Q: The target is a bacterial Rieske domain-containing protein: MSAFVKAARVAELAPGTMKQVAIGPRRVLLANVGGQFFAVDDTCTHEDASLSRGVLRGEWVKCPLHGSRFNVRTGEVVEDPASETLATYPVRIEGDEVWIGTPS

The starting binder is an antibody Fv: VH: EVQLVQSGAEVKKPGESLKISCKGSGYDFTYDTIGWVRQMPGKGLEWMGIIFVQAGYTRYSPSFQGQVTISADKSITTAYLQWSSLKASDTAMYYCARSDFFSPARSFDLWGQGTLVTVSS VL: DIVMTQTPLSSPVTLGQPASISCRSSQSLVSSRGHTYLSWLQQRPGQPPRLLIYEASNRASGVPDRFSGSGAGTDFTLKISRVEAEDVGVYYCMQTLKYPITFGGGTKVEIK

Folding the sequences together gives this model.
Amino acid sequence: MSAFVKAARVAELAPGTMKQVAIGPRRVLLANVGGQFFAVDDTCTHEDASLSRGVLRGEWVKCPLHGSRFNVRTGEVVEDPASETLATYPVRIEGDEVWIGTPS
Amino acid sequence: EVQLVQSGAEVKKPGESLKISCKGSGYDFTYDTIGWVRQMPGKGLEWMGIIFVQAGYTRYSPSFQGQVTISADKSITTAYLQWSSLKASDTAMYYCARSDFFSPARSFDLWGQGTLVTVSS
Amino acid sequence: DIVMTQTPLSSPVTLGQPASISCRSSQSLVSSRGHTYLSWLQQRPGQPPRLLIYEASNRASGVPDRFSGSGAGTDFTLKISRVEAEDVGVYYCMQTLKYPITFGGGTKVEIK
């Protein structure tokens, strides 16, 4: 059973911004897309790079290493050279808190 | 109109510092990658490095790592190329170019006019 | 590093005649998703480079249809079907698949 943990407060992340959060041993990219929050693995699947150090525009994140683009809602690759989908994490908003679910 | 406008030509002596600029106008530069390219007199193009403007992350060509500093100031939509101590061999034309967030195959579709740097002893 | 080799180094052409420029990469420029990370640039005398072709065969905005690109994998060609005086300059191929980004050595097109 996945467990939800508090990852951030809503106010910490303005619309159009992203940040890396630690969820146990995992590094997770949390993005605020127009008031909706999405969570994906922070590590680019092409080469190990932190996506949160790249560029967020709309629902797309661009990896700073080779410029692969991913959809933060679905984890899907939208521009290569990456070819593997990012893992996604369920997000729950409870009051002013952002909670991220992880596999148990 | 969407443009990259570079700072003017520079004449310097060896050992002097220099910071040249590349200003984006007519659009939000924050989502772009800005690259710097050197062209020595009579020679071809050499990629020096890039900056991912939003995060400030830089990647350098191995030939230029430690030789220059690439930076950006998002608030004024300007990227910079900087030397702490110029050499005569730095005499060249320097171009900035952008690859926007959606550029296919990371193509560089917009180029600055160039900045001529002359370093003479 | 991906090495880009252009031939010829110089291409003197009679006005109205075709020109053909070759570029070879040391590694494939095609990604697993089938996109080709090869661009062609034009640099007219005294001017900055200008994007002509992206993804091996697509003309950039404002580029006349006498310019065409072809090729896949490691072998690429830029053709000018009828050279005009304004086409004088140096042409570069450029790969953006892997860092460092690398250019061909350039091909000078001139009117003889």
């Amino acid at each position: 059973m996945s467990a939800f943990v508090k990852a951030a407060r809503v106010a910490e992340l303005a619309p159009g911004t992203m940040k890396q959060v630690a969820i146990g041993p995992r590094r997770v990219l949390l993005a605020n897309v127009g008031g909706q929050f999405f969570a994906v693995d922070d590590t680019c699947t092409h080469e190990d790079a932190s996506l949160s150090r790249g560029v967020l525009r709309g629902e797309w994140v661009k990896c700073p290493l080779h410029g692969s683009r991913f959809n933060v809602r679905t984890g899907e690759v939208v521009e290569d050279p990456a070819s593997e989908t990012l893992a996604t994490y369920p997000v729950r908003i409870e009051g002013d808190e952002v909670w991220i679910g992880t596999p148990s | 109109e969407v443009q990259l406008v570079q700072s003017g030509a520079e004449v310097k002596k060896p050992g002097e510092s220099l910071k040249i600029s590349c200003k984006g106008s007519g659009y939000d530069f924050t989502y772009d990658t800005i690259g710097w390219v050197r062209q020595m007199p009579g020679k071809g193009l050499e990629w020096m490095g890039i900056i991912f403007v939003q995060a400030g992350y830089t990647r350098y060509s191995p030939s230029f790592q430690g030789q220059v500093t690439i930076s950006a100031d998002k608030s004024i939509t300007t990227a910079y190329l900087q030397w702490s101590s110029l050499k005569a061999s730095d005499t060249a034309m320097y171009y900035c170019a952008r690859s926007d967030f959606f550029s296919p195959a990371r193509s560089f579709d917009l180029w600055g006019q160039g900045t001529l740097v002359t370093v003479s002893s | 590093d991906i090495v880009m080799t252009q031939t010829p180094l110089s291409s003197p052409v009679t006005l109205g005649q075709p020109a053909s420029i070759s570029c070879r990469s040391s590694q494939s420029l095609v990604s697993s998703r089938g996109h080709t990370y090869l661009s062609w640039l034009q640099q007219r005398p005294g001017q900055p480079p200008r994007l002509l072709i992206y993804e091996a065969s697509n003309r950039a905005s404002g580029v006349p249809d006498r310019f065409s690109g072809s090729g896949a994998g490691t072998d690429f060609t830029l053709k000018i079907s009828r050279v005009e005086a304004e086409d004088v300059g140096v042409y570069y191929c450029m790969q953006t698949l892997k860092y460092p980004i690398t250019f061909g050595g350039g091909t000078k097109v001139e009117i003889k």

How does it sit?

A: All structures and outcomes here are predictions, not experimental measurements. HC and LC mark the binder's heavy and light chains, and numbering is sequential along each chain.

The HC loops cover target Arg53, Val55, Arg57 and the stretch from Trp60 to His66, largely with aromatic side chains. The first LC loop gathers around target Asp80. This design is the initial reference, the best so far, on which each trial builds.

Q: HC Gln54 touches target Val55 and hydrogen-bonds to the Leu56 backbone. Tighter or looser binding after glutamine 54 to leucine?

A: Looser, by prediction, and no reliable pose emerges. Leucine's side chain cannot form that hydrogen bond, which may matter in this arrangement. The reference stays.

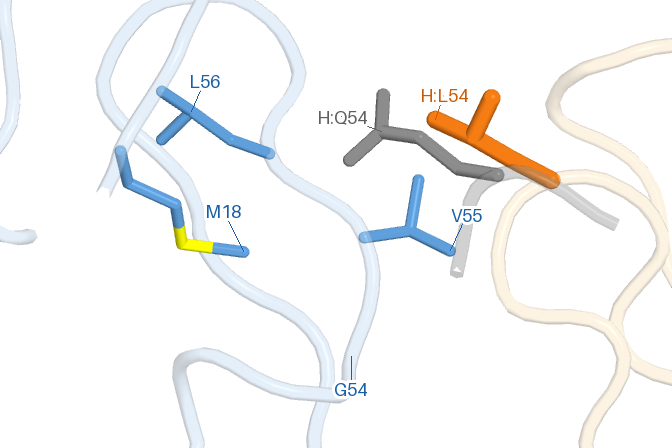
HC glutamine 54 to leucine, with the old side chain gray, the new one orange, and target residues including Val55 and Leu56 blue. Each close-up shows one of several predicted models, with close polar atoms joined by dashes; the discussion ignores those that don't recur across predictions.

Q: HC Tyr57 meets target Arg53 and Pro64, HC Phe101 lies across Val55, Arg57, Trp60, Lys62 and Arg69, and LC Arg33 touches Val77 and Asp80. Characterise the combined effect of HC tyrosine 57 to glutamine, HC phenylalanine 101 to aspartate and LC arginine 33 to lysine.

A: Unfavourable: predicted binding suffers greatly, leaving the pose uncertain. Losing two broad aromatic surfaces is a plausible cause, though no substitution is isolated.

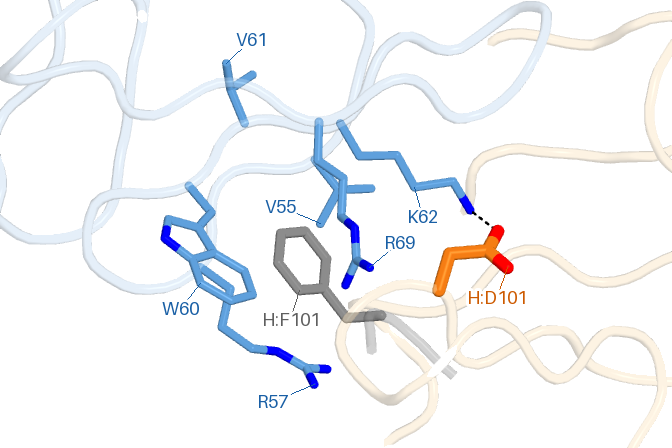
HC phenylalanine 101 to aspartate, near target Val55, Trp60 and Lys62.

Q: Besides those HC Phe101 contacts, LC His35 touches target Asp80 and LC Tyr37 hydrogen-bonds to it. Does combining HC phenylalanine 101 to glutamate, LC histidine 35 to tryptophan and LC tyrosine 37 to lysine strengthen binding?

A: No, modelled binding gets weaker, without a dependable pose. Despite nearby positive charges, HC position 101 may need nonpolar packing, but the LC substitutions could also be responsible.

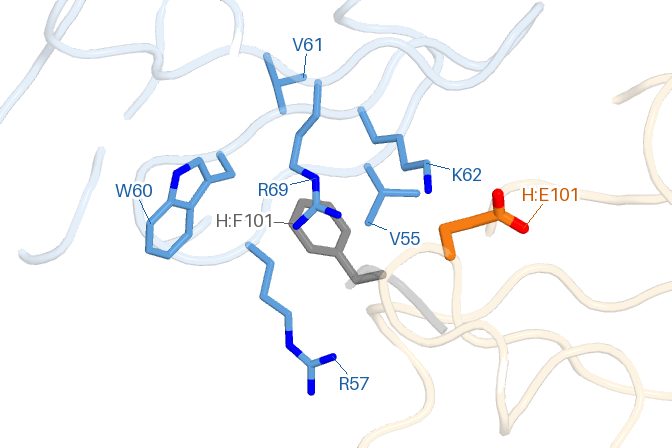
HC phenylalanine 101 to glutamate, near target Arg57, Lys62 and Arg69.

Q: HC Phe52 rests on target Val55 and Pro64, HC Phe102 meets Arg57, and LC Ser32 grazes Pro81 and Ser83. Should the combination of HC phenylalanine 52 to methionine, HC phenylalanine 102 to isoleucine and LC serine 32 to threonine be avoided?

A: Yes, predicted binding drops sharply. The binder cannot be placed reliably, so lost ring packing is only a possible explanation.

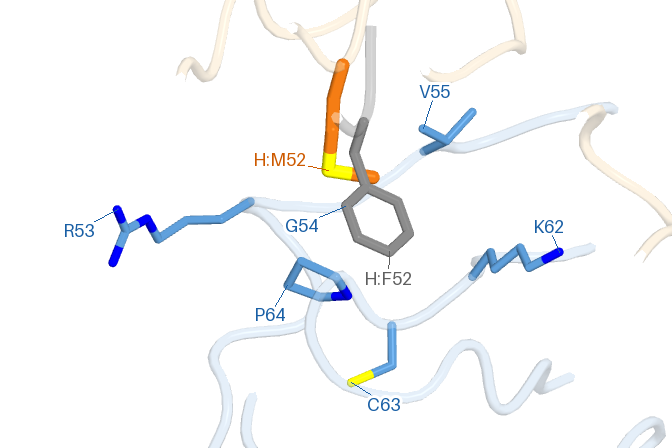
HC phenylalanine 52 to methionine, near target Val55 and Pro64.

Q: HC Thr33 makes no consistent contact. Say we change threonine 33 to leucine. Gain, loss, or no real change?

A: A predicted gain, and this becomes the reference. The leucine reaches target Leu65 and the pose shifts. HC Ala55 gains a backbone hydrogen bond to target Arg53, and HC Tyr57 bonds to the Ser50 backbone, while HC Gln54 loses its contacts. The added hydrophobic reach probably encourages this reseating.

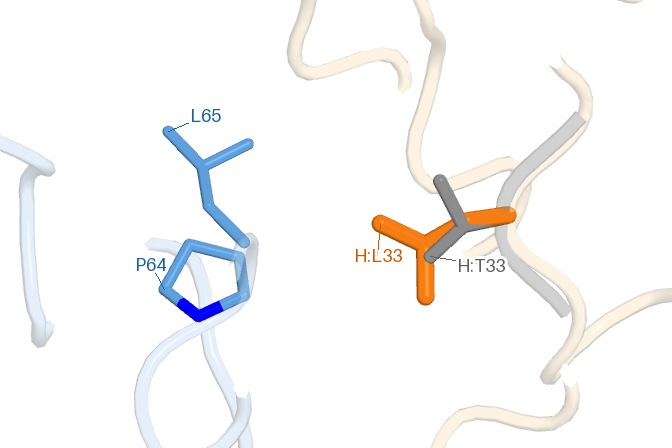
HC threonine 33 to leucine, near target Pro64 and Leu65, with the old binder laid onto the new pose.

Q: Alongside that leucine contact, LC Ser31 hydrogen-bonds to target Asp80, and LC Arg33 to the Val77 backbone. Tighter or looser after HC leucine 33 to glycine, LC serine 31 to threonine and LC arginine 33 to histidine?

A: Far looser in the prediction, with no trustworthy pose. Glycine removes the hydrophobic side chain and histidine has less reach than arginine; either could contribute.

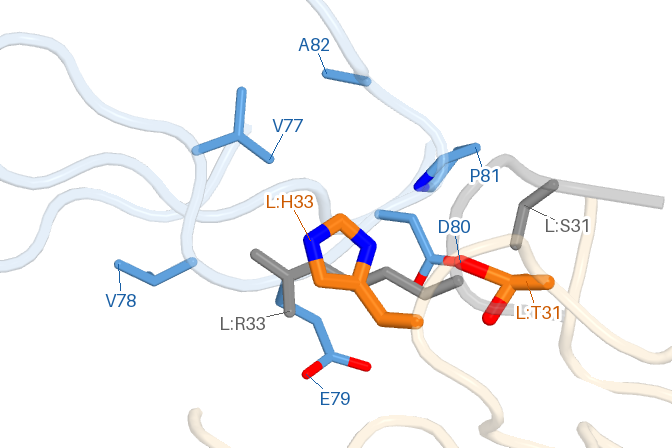
LC arginine 33 to histidine and serine 31 to threonine, near target Val77, Asp80 and Pro81.

Q: HC Tyr57 now contacts target Ala49, Ser50, Arg53, Pro64 and Leu65. Characterise the effect of tyrosine 57 to glycine.

A: Very unfavourable for computed binding. Glycine only brushes target Arg53, the pose shifts, and HC Leu33 loses target Leu65. The ring seems to brace the binder across two target loops.

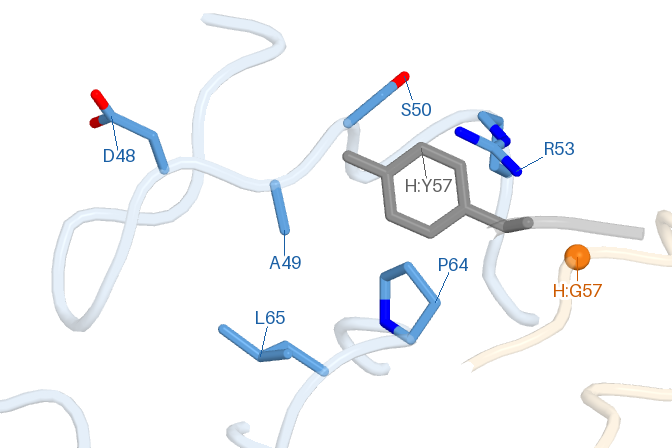
HC tyrosine 57 to glycine, near target Ser50, Arg53 and Pro64.

Q: LC Ser31 bonds to target Asp80 and touches Pro81. Does serine 31 to threonine alone strengthen binding?

A: No, predicted binding stays about the same. The contacts persist, presumably because both residues offer a hydroxyl. The reference keeps serine.

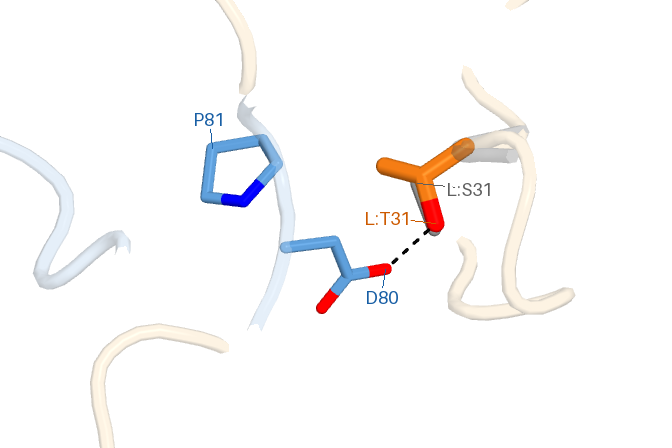
LC serine 31 to threonine, near target Asp80 and Pro81.

Q: HC Gln54 has no stable contact in this reference. Should glutamine 54 to leucine be avoided here?

A: Not necessarily; it is predicted to be neutral, and is not carried forward. Leucine skims target Val55, and HC Arg59 loses a bond to the target Glu47 backbone. Unlike in the first trial, the glutamine has no hydrogen bond to give up, which likely explains the difference.

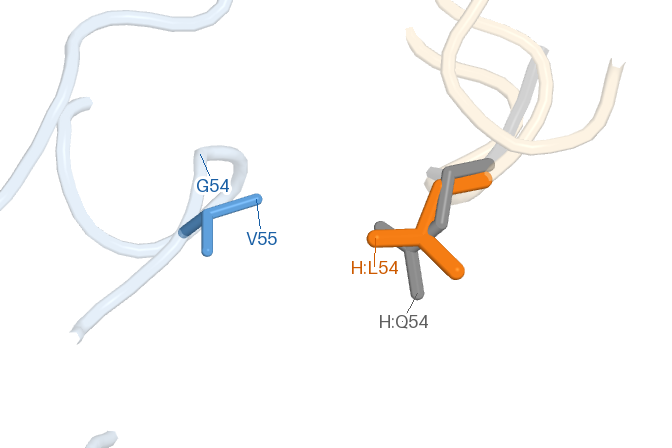
HC glutamine 54 to leucine, near target Gly54 and Val55.

Q: HC Ala55 meets target Arg53, HC Phe101 covers Val55 and Lys62 through Pro64, and LC Ser31 bonds to Asp80. Say we combine HC alanine 55 to serine, HC phenylalanine 101 to leucine and LC serine 31 to threonine. Gain, loss, or no real change?

A: A computed gain, and all three enter the reference. HC Ser55 adds a hydrogen bond to the target Arg53 backbone, HC Leu101 sits against target Lys62, Pro64 and Gly67, and LC Thr31 keeps serine's contacts. HC Arg59 gains a salt bridge with target Glu47, while HC Leu33 eases off Leu65 and LC Tyr37 loses its Asp80 bond. Threonine alone is neutral, so the HC pair probably matters more, but their shares cannot be separated.

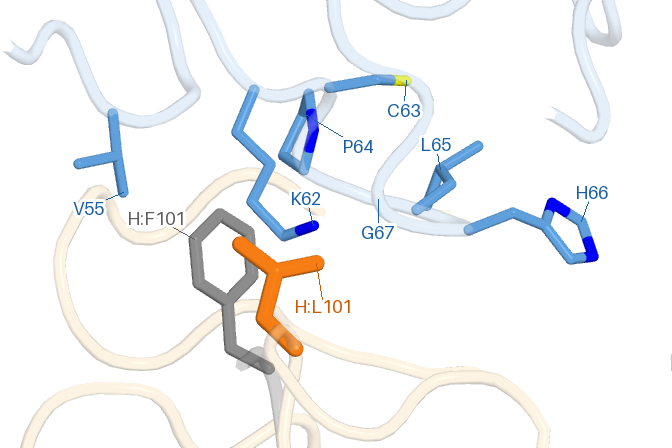
HC phenylalanine 101 to leucine, near target Lys62, Pro64 and Gly67.

Q: HC Gly56 grazes target Arg53, HC Tyr57 spans its two loops, and LC Thr31 bonds to Asp80. Tighter or looser after HC glycine 56 to glutamate, HC tyrosine 57 to aspartate and LC threonine 31 to histidine?

A: Much looser, as modelled. The aspartate forms a salt bridge with target Arg53 but misses Ala49, Ser50 and Leu65. The glutamate hardly engages, and histidine trades the target Asp80 bond for one to the Pro81 backbone. Charge pairing apparently cannot offset these losses.

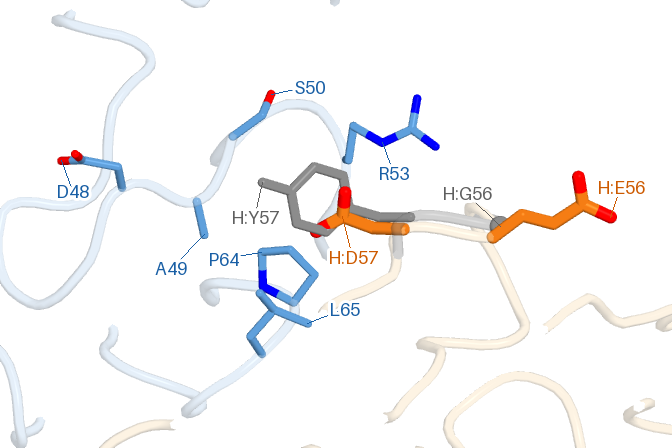
HC tyrosine 57 to aspartate and glycine 56 to glutamate, near target Arg53 and Pro64.

Q: HC Leu33 now only brushes target Pro64 and Leu65. Characterise the effect of leucine 33 to alanine.

A: Unfavourable: predicted binding suffers badly, and the pose is unresolved. Such light contacts do not explain this. Since threonine also does worse than leucine, nonpolar bulk here may support the interface's shape.

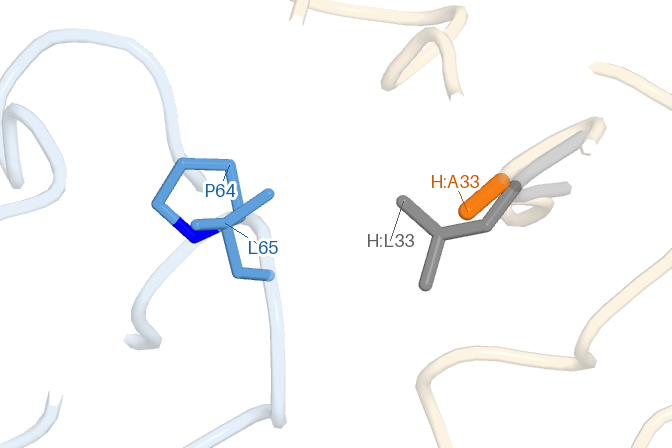
HC leucine 33 to alanine, near target Pro64 and Leu65, with the variant laid onto the earlier pose.

Q: HC Arg59 pairs with target Glu47, LC Thr31 bonds to Asp80, and LC Tyr37 skims His66 and Pro81. Does combining HC arginine 59 to glycine, LC threonine 31 to arginine and LC tyrosine 37 to arginine strengthen binding?

A: No, it is expected to get far weaker. LC Arg37 forms a salt bridge with target Asp80, but LC Arg31 retains only Pro81, and the glycine makes no lasting contact. The lost polar bonds may outweigh the new one.

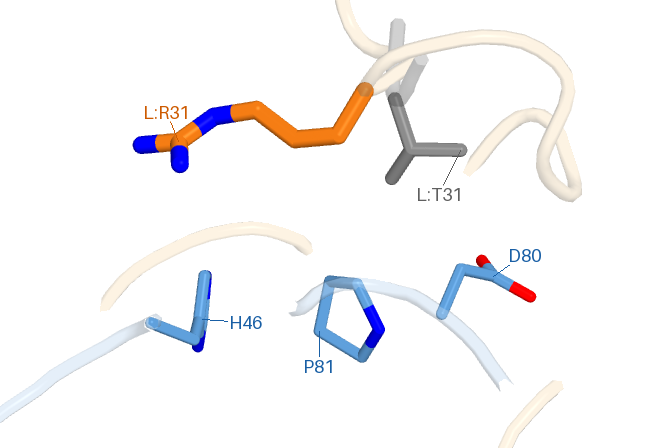
LC threonine 31 to arginine, near target His46, Asp80 and Pro81.

Q: HC Phe52 lies against target Gly54, Val55 and Pro64. Should phenylalanine 52 to glutamate be avoided?

A: Yes, computed binding drops steeply, with no credible pose. Burying a charge against this nonpolar patch is probably costly.

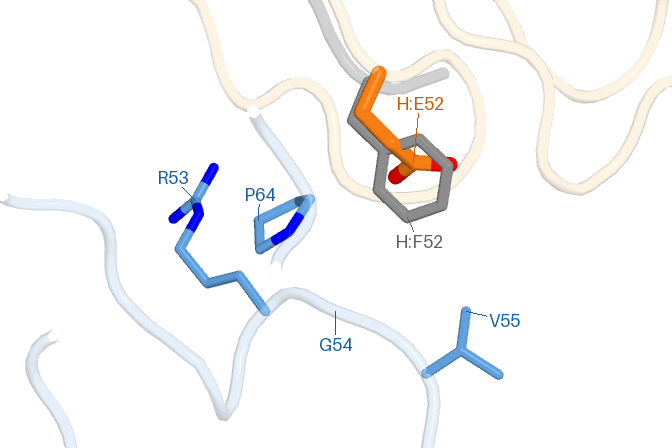
HC phenylalanine 52 to glutamate, near target Gly54, Val55 and Pro64.

Q: With HC Phe52 on that patch, LC Ser32 grazes target Ser83, and the LC Leu97 backbone bonds to His46 and His66. Say we combine HC phenylalanine 52 to tyrosine, LC serine 32 to glycine and LC leucine 97 to isoleucine. Gain, loss, or no real change?

A: A predicted loss. Tyrosine gives up target Val55, glycine brushes Asp80, and isoleucine preserves both backbone bonds. The added hydroxyl may suit the patch poorly, though the trial does not isolate it.

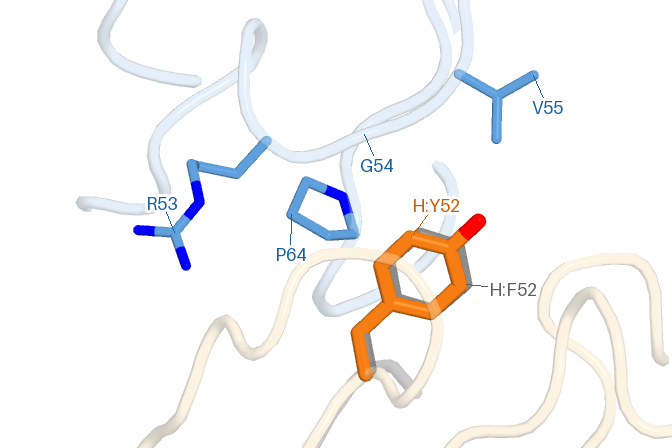
HC phenylalanine 52 to tyrosine, near target Gly54, Val55 and Pro64.

Q: HC Ser55 hydrogen-bonds twice to target Arg53. Tighter or looser after serine 55 to tyrosine?

A: Far looser, by prediction. The bond from its backbone survives, but the side-chain bond disappears, as does one from LC Arg33 to the target Val78 backbone. Tyrosine likely holds its hydroxyl too far out.

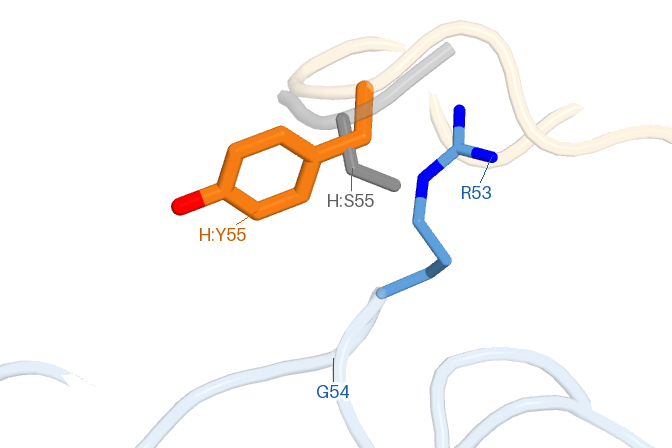
HC serine 55 to tyrosine, near target Arg53 and Gly54.

Q: HC Leu101 touches target Lys62, Pro64 and Gly67, LC Arg33 bonds to the Val77 and Val78 backbones, and LC Tyr37 skims His66 and Pro81. Characterise HC leucine 101 to tyrosine with LC arginine 33 to glutamate and LC tyrosine 37 to valine.

A: Strongly unfavourable for predicted binding. The new tyrosine bonds to the target Val55 and Lys62 backbones, but valine falls out of contact, and glutamate loses arginine's bonds while sitting beside target Asp80. Charge repulsion plausibly contributes.

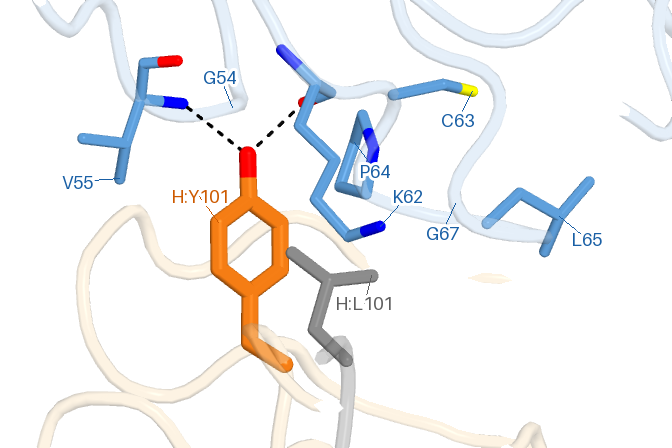
HC leucine 101 to tyrosine, near target Val55, Lys62 and Pro64.

Q: Which design is best overall?

A: The one carrying HC threonine 33 to leucine, HC alanine 55 to serine, HC phenylalanine 101 to leucine and LC serine 31 to threonine. It is predicted to bind far better than the start, with a confidently modelled interface.

Its sequence is: VH: EVQLVQSGAEVKKPGESLKISCKGSGYDFTYDLIGWVRQMPGKGLEWMGIIFVQSGYTRYSPSFQGQVTISADKSITTAYLQWSSLKASDTAMYYCARSDLFSPARSFDLWGQGTLVTVSS VL: DIVMTQTPLSSPVTLGQPASISCRSSQSLVTSRGHTYLSWLQQRPGQPPRLLIYEASNRASGVPDRFSGSGAGTDFTLKISRVEAEDVGVYYCMQTLKYPITFGGGTKVEIK

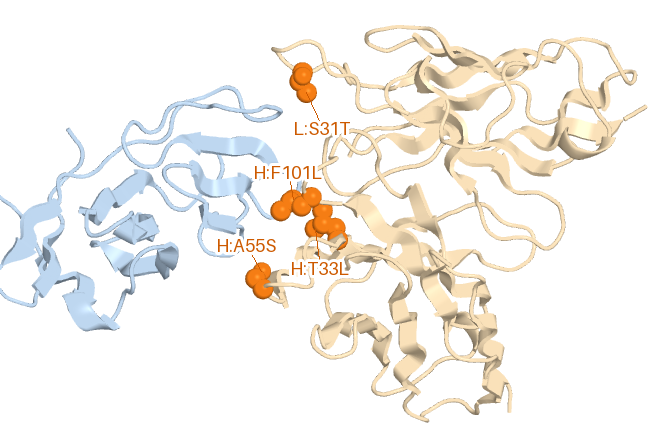
The whole final complex, target pale blue and binder pale orange, with side chains that differ from the start as orange spheres.

Q: What does this target want from a binder?

A: The predictions favour nonpolar cover around target Val55, Pro64 and Leu65: phenylalanine at HC 52, a loop-spanning tyrosine at HC 57 and leucine's bulk at HC 33. They also favour a small hydroxyl at HC 55 for the target Arg53 backbone. Serine and threonine serve about equally at LC 31, facing target Asp80.

Less certainly, because the evidence comes from combined substitutions, they favour leucine at HC 101, arginine at HC 59 for target Glu47, and arginine at LC 33 near target Asp80.

They argue against shrinking HC 33 or 57, putting a large ring at HC 55, or placing acids on the nonpolar patch or beside target Asp80. A new salt bridge is no assurance of better predicted binding when existing packing and hydrogen bonds are lost with it.